The surface covered by this nanobody belongs to an integrating conjugative element protein from Enterobacterales. It takes in a largely nonpolar loop, neighbouring strands with their adjoining loops, and a helix that carries both leucines and charged side chains.

Target sequence: SMGLPVETPEMTPGKVDDRALHLPGIGALYLVGDDPLSREWLTQHAARLKAMNAAGMVVNVKSDAGLQALQALAQGGLLSPASGTDLAVRLRLSHYPVLITETGLSQQVK

Starting nanobody: QVQLQESGGGLVQPGGSLRLSCAASGSDVSSADVGWYRQAPGKQREPVAISFTDGSIAYAEPVKGRFTISRDNAQNKVYLQMNSLKPEDTAVYYCWLLDIPDLDTSWGQGTQVTVSS

In silico complex, binder last:
Amino acid sequence: SMGLPVETPEMTPGKVDDRALHLPGIGALYLVGDDPLSREWLTQHAARLKAMNAAGMVVNVKSDAGLQALQALAQGGLLSPASGTDLAVRLRLSHYPVLITETGLSQQVK
Amino acid sequence: QVQLQESGGGLVQPGGSLRLSCAASGSDVSSADVGWYRQAPGKQREPVAISFTDGSIAYAEPVKGRFTISRDNAQNKVYLQMNSLKPEDTAVYYCWLLDIPDLDTSWGQGTQVTVSS
Repeated sequence: SMGLPVETPEMTPGKVDDRALHLPGIGALYLVGDDPLSREWLTQHAARLKAMNAAGMVVNVKSDAGLQALQALAQGGLLSPASGTDLAVRLRLSHYPVLITETGLSQQVK
Repeated sequence: QVQLQESGGGLVQPGGSLRLSCAASGSDVSSADVGWYRQAPGKQREPVAISFTDGSIAYAEPVKGRFTISRDNAQNKVYLQMNSLKPEDTAVYYCWLLDIPDLDTSWGQGTQVTVSS
């Protein structure tokens, strides 16, 4: 398949507490996996993520079917498999789903 | 200090091609997520293509199959080959770089692409 599986051993599904950061220019970037928490989160927030032109990374996914199901939930927003390891190490992230913006990290999508 | 210089924009007829180029300094493209965003008149800036540090590539749906992002790590450059251009592709195109070690984002100045008869 197209570069699958993608694995990010540093991250698992779970709760992410809000954290303030200064990341000017980053726009909106989000991380998900192929798990029930990520699928529910993406279903809930896809329209808002698309409206902010967020770029999504699927950081743990084993199959084309799993990836395609997540992409369908994204409602046409950009969502693609990519390792999250380097970003997780730098941001000290252990869990997804998470939205990264200029002002920080949040599991909430306002 | 990271700087991005874009070139290759211009006026082209529908169905034509352009190759955008982005020269980076102050950061290695090999350690960065790099990409191209665009902003059409009256719209917000949107991602077009992203090349991640692990070699993975993402494209926005309207450009899949027509645009190709690539890197030249030796020359520290990023490219966007744009084929089968449509009037809907008219926008200012911006080079984008997220330096992962420093978590520092940089934008180019933008280059205008106009697809019109």

Residues are numbered sequentially along each chain, not by an antibody scheme. All structures and binding changes described here are computed predictions, and none has been confirmed by measurement.

At the start, the binder's CDR2 lies against target Met57 and the stretch from Leu78 to Ser83. CDR3 reaches from the target loop spanning Leu23 to Ile26 across to the helix bearing Asp86, Arg90 and Leu91. The framework contributes too, meeting target Asn53, Leu78 and Gly25. Each variant is made from, and compared with, the best design so far, called the parent.

F52W + I100D is predicted to bind far more weakly than the parent. In CDR2, Trp52 keeps the phenylalanine's contacts with target Met57 and Ala82 and adds a hydrogen bond to Ser80. In CDR3, however, Asp100 puts a negative charge beside target Asp86, where isoleucine had rested, and binder Leu98 loses target Ile26. Charge repulsion is a plausible cost, although the larger ring may share the blame.

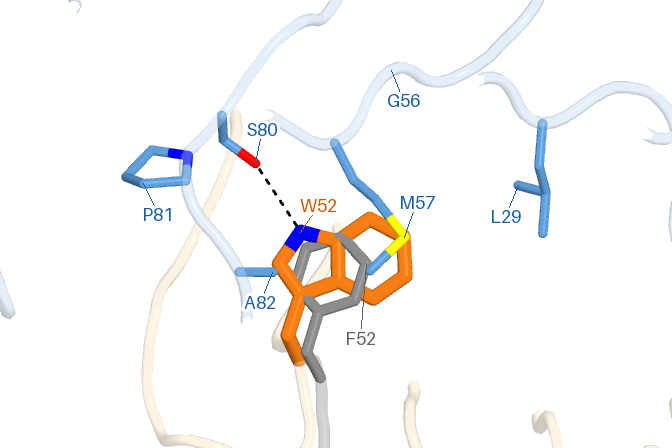
F52W near target Met57, Ser80 and Ala82, with the old side chain in gray, the new one in orange and target residues in blue. Here and below, any dashes link polar atoms that lie close in one sampled model; the text follows the consensus of the predictions, so the two can differ.

With F52L + P101Y, predicted binding is greatly reduced. The variant has no reliable modelled placement, so only the parent's contacts can guide us. Leucine removes the aromatic ring from target Met57 and Ala82, while tyrosine replaces a CDR3 proline whose backbone hydrogen-bonds to target Arg90. Proline restricts the backbone, so its loss may loosen the loop.

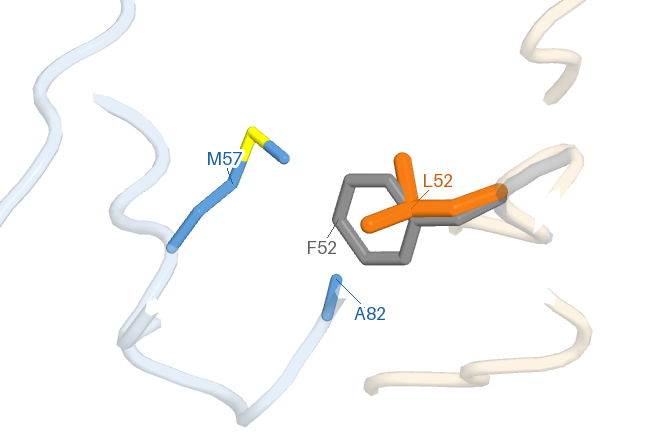
F52L beside target Met57 and Ala82, with the variant laid onto the parent's pose.

I100V + L103W is predicted to weaken binding. Both CDR3 residues actually touch more of the target: Val100 adds Leu87 and Arg90 to Asp86, and Trp103 adds Ile26 and Leu87 to the leucine's Leu23, Arg90 and Leu91. New hydrogen bonds also reach the backbone of target Pro24 and Gly25. Yet binder Pro101 loses its bond to Arg90, and binder Leu98 and Thr105 both leave Ile26, suggesting that the gains come at the price of a displaced loop.

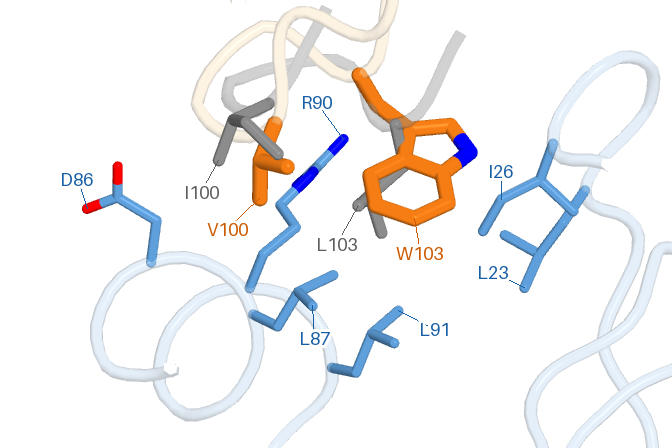
L103W and I100V among target Leu23, Ile26, Asp86, Leu87, Arg90 and Leu91.

For D54E + Y59Q, both in CDR2, predicted binding is reduced. Glu54 lies against target Ser83 and hydrogen-bonds to its backbone just as aspartate did, and Gln59, like the tyrosine, only grazes target Leu78. The contacts do not explain the loss.

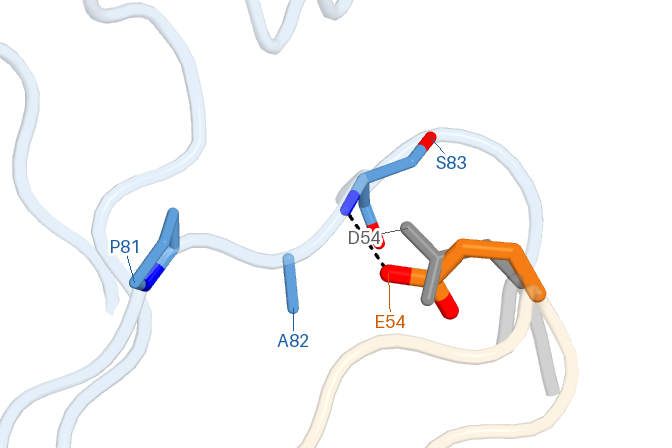
D54E next to target Pro81, Ala82 and Ser83.

F52R + I100T is predicted to bind much more weakly. Arg52 still meets target Met57 and Ala82 and gains a hydrogen bond to Ser80, while Thr100 gains one to target Asp86. Nearby contacts shift: binder Asp54 no longer rests on Ser83, Ser56 moves from Ala82 to Pro81, and Leu98 loses Ile26. Polar groups must shed water to enter an interface, and the new bonds may not repay that cost.

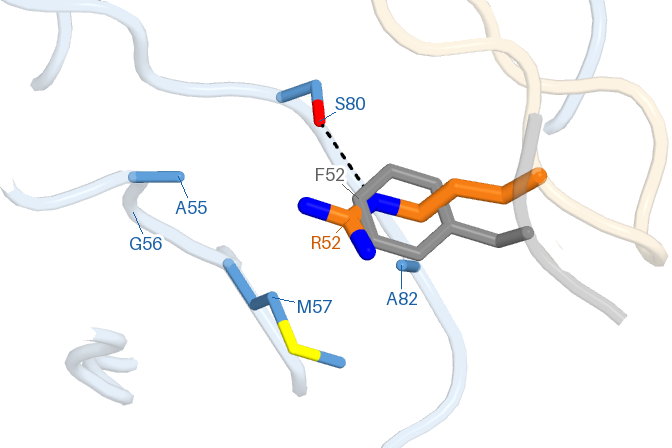
F52R with target Met57, Ser80 and Ala82.

A58V + T105W brings a large drop in predicted binding. No dependable complex emerges. In the parent, Ala58 of CDR2 sits against target Leu78, and Thr105 of CDR3 against target Gly25 and Ile26. Both replacements are larger, so crowding at either site could be responsible.

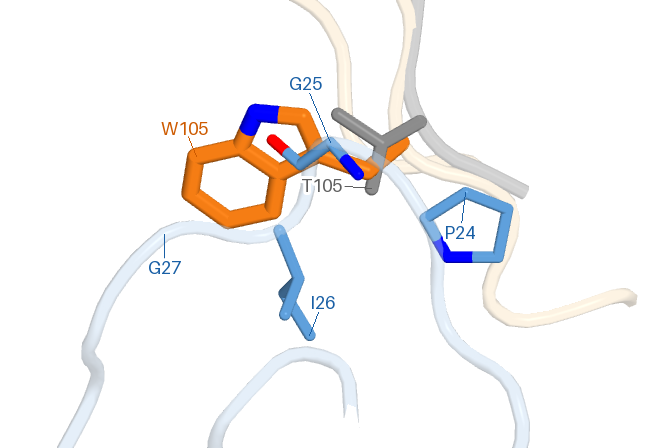
T105W by target Pro24, Gly25 and Ile26, with the variant superimposed on the parent's pose.

A58N + I100R is predicted to weaken binding severely, and its position on the target is uncertain. Arginine might seem a natural partner for target Asp86, which binder Ile100 touches, but target Arg90 is only a helical turn away and could repel it. Asn58 meanwhile offers a polar amide to the nonpolar target Leu78.

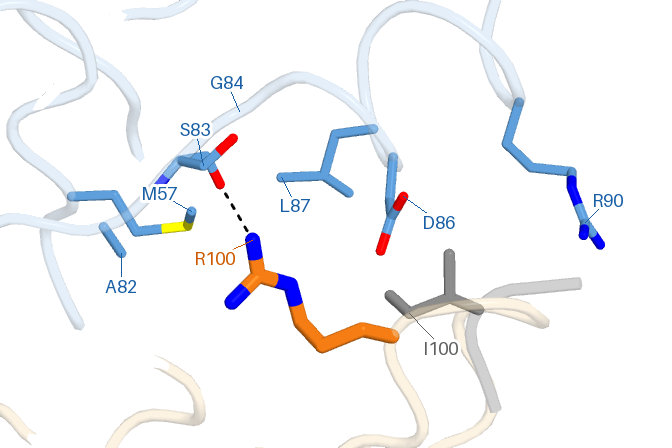
I100R near target Asp86, Leu87 and Arg90.

With S56V + P101W, predicted binding falls steeply, again without a trustworthy model of the complex. The parent's Ser56, in CDR2, touches target Ala82 and hydrogen-bonds to the backbone of Pro81, and valine has no hydroxyl to offer. Tryptophan removes the binder proline that bonds to target Arg90, possibly reshaping CDR3.

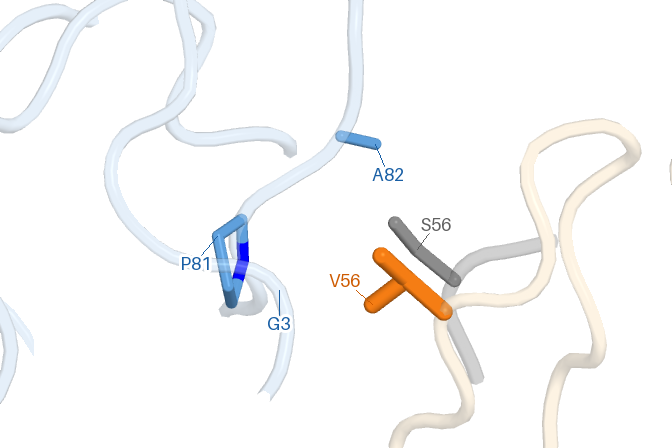
S56V beside target Pro81 and Ala82.

F52V + Y59V is predicted to bind far more weakly and cannot be placed with confidence. Valine probably covers less of target Met57 and Ala82 than phenylalanine does. Binder Tyr59 only brushes target Leu78, but its ring may help support the nanobody's own fold.

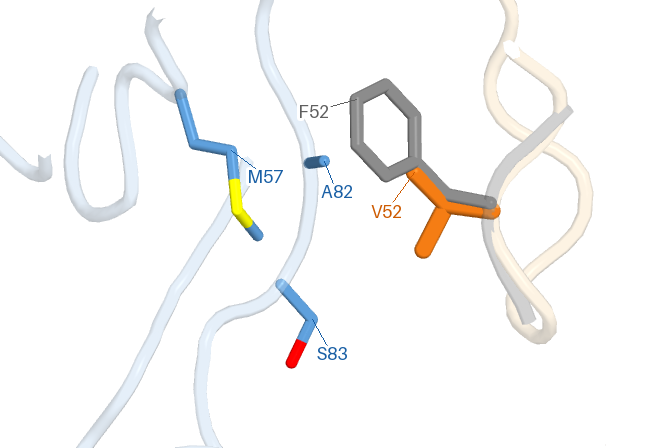
F52V near target Met57, Ala82 and Ser83, with the variant laid onto the parent's pose.

For F52M + D54N, predicted binding is sharply reduced, and the binding mode is unresolved. Both changes look mild. Still, methionine trades the rigid ring against target Met57 and Ala82 for a flexible chain, and asparagine removes the charge from a group that bonds to the backbone of target Ser83. Either could unsettle CDR2.

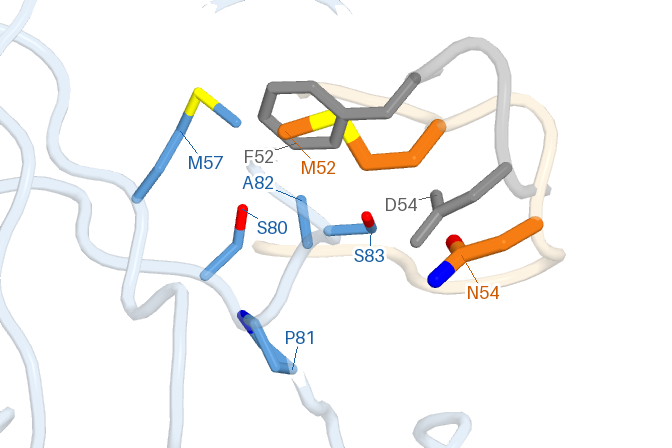
F52M and D54N with target Met57, Ala82 and Ser83.

I57L + L98F is predicted to bind more tightly. In CDR2, Leu57 only skims target Ser80, as isoleucine did. In CDR3, Phe98 keeps the leucine's contact with target Ile26 and extends to Leu87, while binder Ile100 now touches Arg90. The ring plausibly fills nonpolar space between the target's loop and helix, although the substitutions are not tested separately. This variant becomes the parent, and both are carried forward.

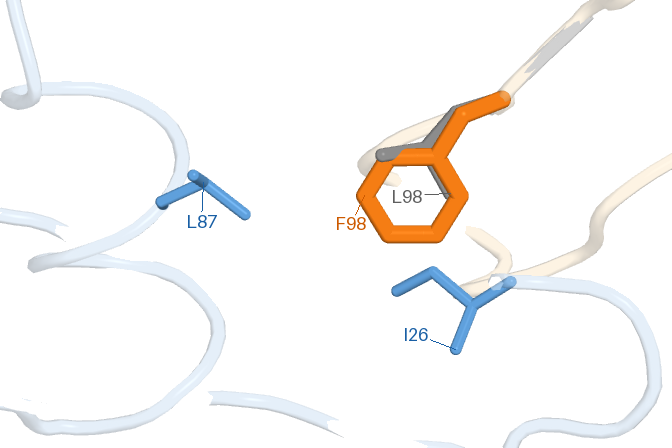
L98F with target Ile26 and Leu87.

A58Y + L103W greatly reduces predicted binding relative to this new parent. No reliable arrangement is found. Tyrosine needs much more room than alanine against target Leu78, and tryptophan more than leucine among target Leu23, Arg90 and Leu91. The earlier Trp103 variant also fared worse than its parent, which hints that extra bulk there is unhelpful.

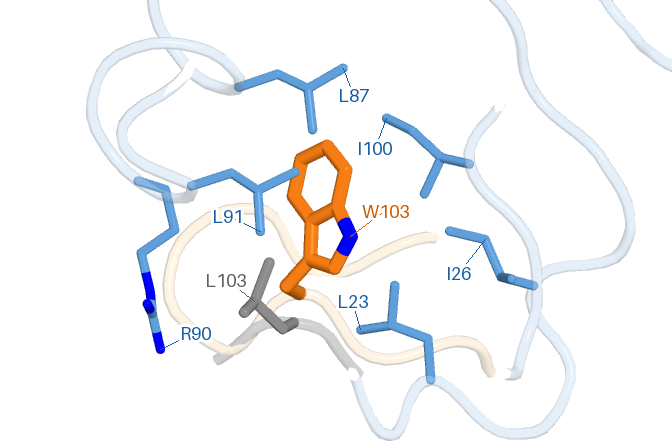
L103W among target Leu23, Ile26, Leu87, Arg90 and Leu91, with the variant overlaid on the parent's pose.

F98V + T105W is predicted to bind much more weakly, leaving its placement in doubt. Valine is probably too short to span target Ile26 and Leu87 as Phe98 does. Tryptophan again replaces the compact threonine beside target Gly25 and Ile26, where there may be little room.

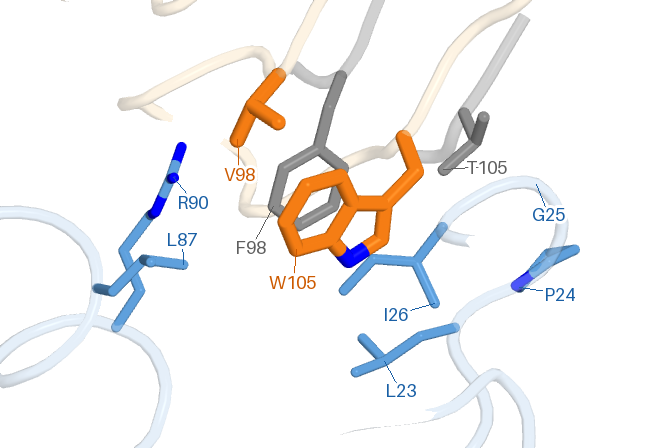
T105W and F98V near target Gly25, Ile26 and Leu87.

With D54F + L103V, predicted binding is greatly reduced. Phe54 gives up the hydrogen bond to the backbone of target Ser83 and finds no lasting contact. Val103 retains target Arg90 but no longer reaches Leu23 or Leu91. Binder Leu57 gains a backbone bond to Ser80, but Ile100 loses Arg90, and binder Thr53 loses a hydrogen bond it makes to target Asp86 in the parent. Both loops appear to lose some of their hold.

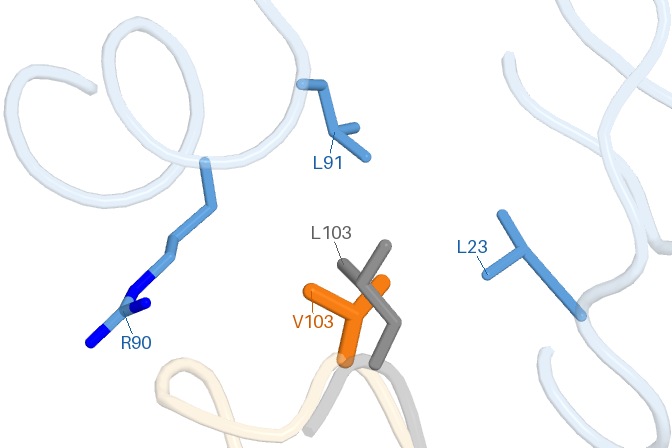
L103V beside target Leu23, Arg90 and Leu91.

F52M + A58N is predicted to weaken binding drastically, and the complex cannot be modelled convincingly. It removes the ring from target Met57 and Ala82 and sets a polar group by target Leu78. Each substitution has already appeared in a poor variant, but neither has been tried alone, so their shares remain unknown.

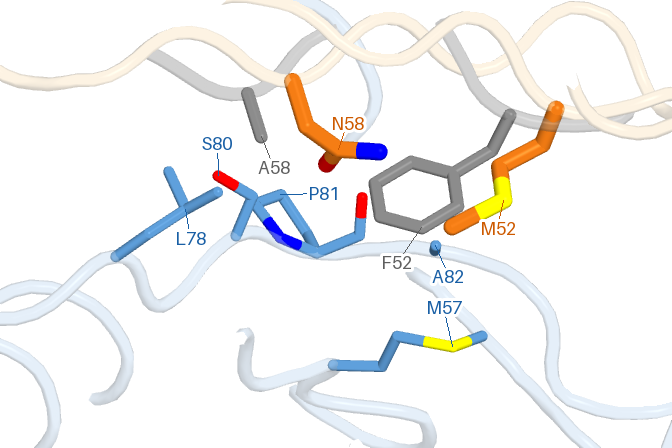
F52M and A58N with target Met57, Leu78 and Ala82.

F52I + D54K also lowers predicted binding by a wide margin. Ile52 still touches target Met57 and Ala82. Lys54 forms a salt bridge with target Asp86 and now bonds to Ser83 backbone to backbone. Binder Ile50 gains Leu78 and Ser56 bonds to Ser80, but Thr53 loses Asp86, Ser56 leaves Ala82 and Ile100 leaves Arg90. The salt bridge seems not to make up for a rearranged CDR2.

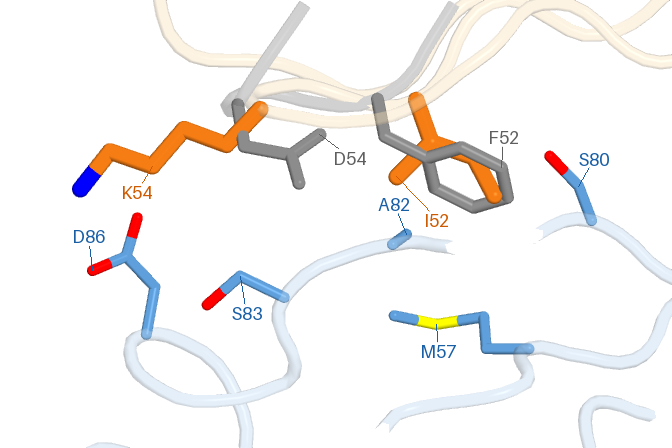
D54K and F52I near target Met57, Ala82, Ser83 and Asp86.

S56Y + P101I is predicted to bind far more weakly, with no well-defined placement. Tyrosine may crowd target Ala82, against which the small serine sits. Isoleucine, like the aromatic residues tried at binder position 101, lacks the proline ring that may position the backbone for target Arg90.

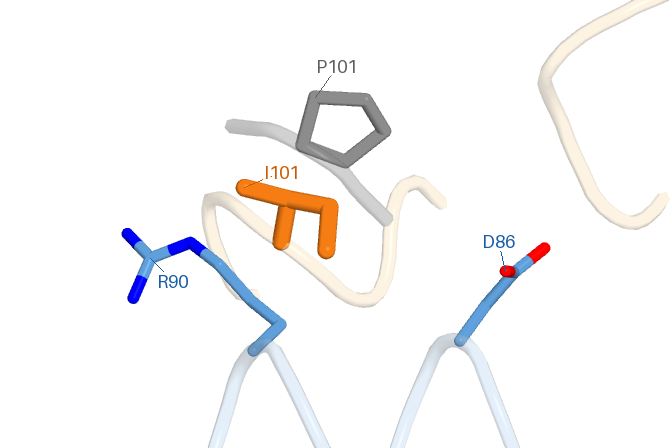
P101I by target Asp86 and Arg90, with the variant laid onto the parent's pose.

For T53K + I100Y, predicted binding is reduced. Lys53 in CDR2 replaces the threonine's hydrogen bond to target Asp86 with a salt bridge. Tyr100 keeps the isoleucine's contacts with target Asp86 and Leu87, but exchanges packing against Arg90 for a backbone hydrogen bond. Binder Leu57 gains a backbone bond to Ser80, while Leu103 loses Leu23. The polar gains may be worth less than the packing surrendered.

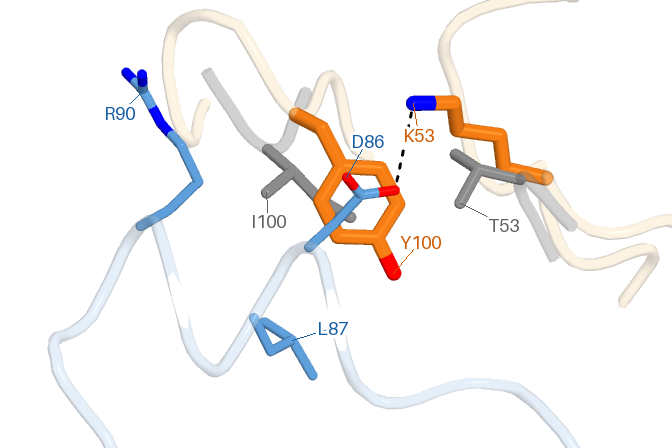
I100Y and T53K with target Asp86, Leu87 and Arg90.

With S31T + D33I, predicted binding is improved. Neither CDR1 residue has a persistent target contact in the parent, and Thr31 still has none, while Ile33 lightly touches target Leu29 and Leu87. Binder Trp96 gains a hydrogen bond to the backbone of target Gly25, although Phe98 loses Leu87. Removing a charge from near nonpolar target residues may be what helps, but the contacts are too slight to settle it. Both substitutions are kept.

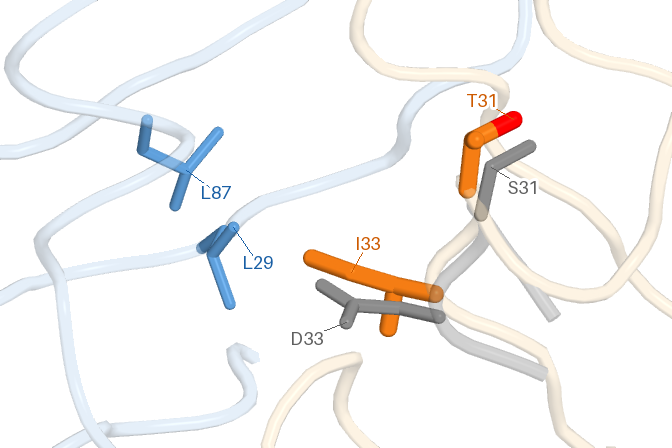
D33I and S31T with target Leu29 and Leu87.

The best design overall is therefore S31T + D33I + I57L + L98F. It is predicted to bind far more tightly than the starting nanobody, and its interface is modelled with confidence.

Final nanobody: QVQLQESGGGLVQPGGSLRLSCAASGSDVSTAIVGWYRQAPGKQREPVAISFTDGSLAYAEPVKGRFTISRDNAQNKVYLQMNSLKPEDTAVYYCWLFDIPDLDTSWGQGTQVTVSS

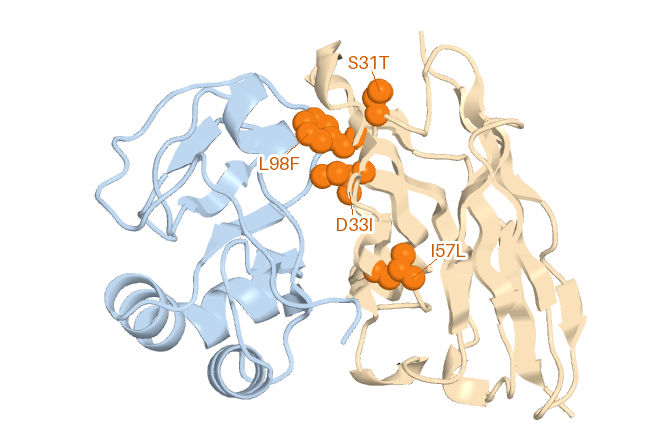
The whole final complex, with the target in pale blue, the binder in pale orange and side chains that differ from the start as orange spheres.

Because substitutions always come in pairs, what this target wants at any one position is an inference. In CDR3, the predictions favor nonpolar side chains of the right size: Phe98 against target Ile26, Ile100 along Asp86, Leu87 and Arg90, and Leu103 among Leu23, Arg90 and Leu91. They also favor keeping binder Pro101 for its backbone bond to Arg90, and a compact Thr105 beside the target loop, whose Gly25 bonds to binder Trp96 and Trp107. In CDR1, they lean toward isoleucine over aspartate at position 33, near target Leu29 and Leu87.

In CDR2, the predictions favor Phe52 against target Met57 and Ala82, since every variant replacing it fares far worse. Around it they favor short side chains: Thr53 bonding to target Asp86, Asp54 bonding to the backbone of Ser83, Ser56 at Ala82 and Ala58 at Leu78. The framework's Gln44, Arg45 and Pro47, never varied, complete the interface around target Asn53.

The predictions argue against bulk at binder positions 56, 58 and 105, either enlarging or shrinking Leu103, and either charge at position 100. They also discourage giving up close packing for a new polar bond, since neither variant with a salt bridge to target Asp86 is predicted to bind as tightly as its parent.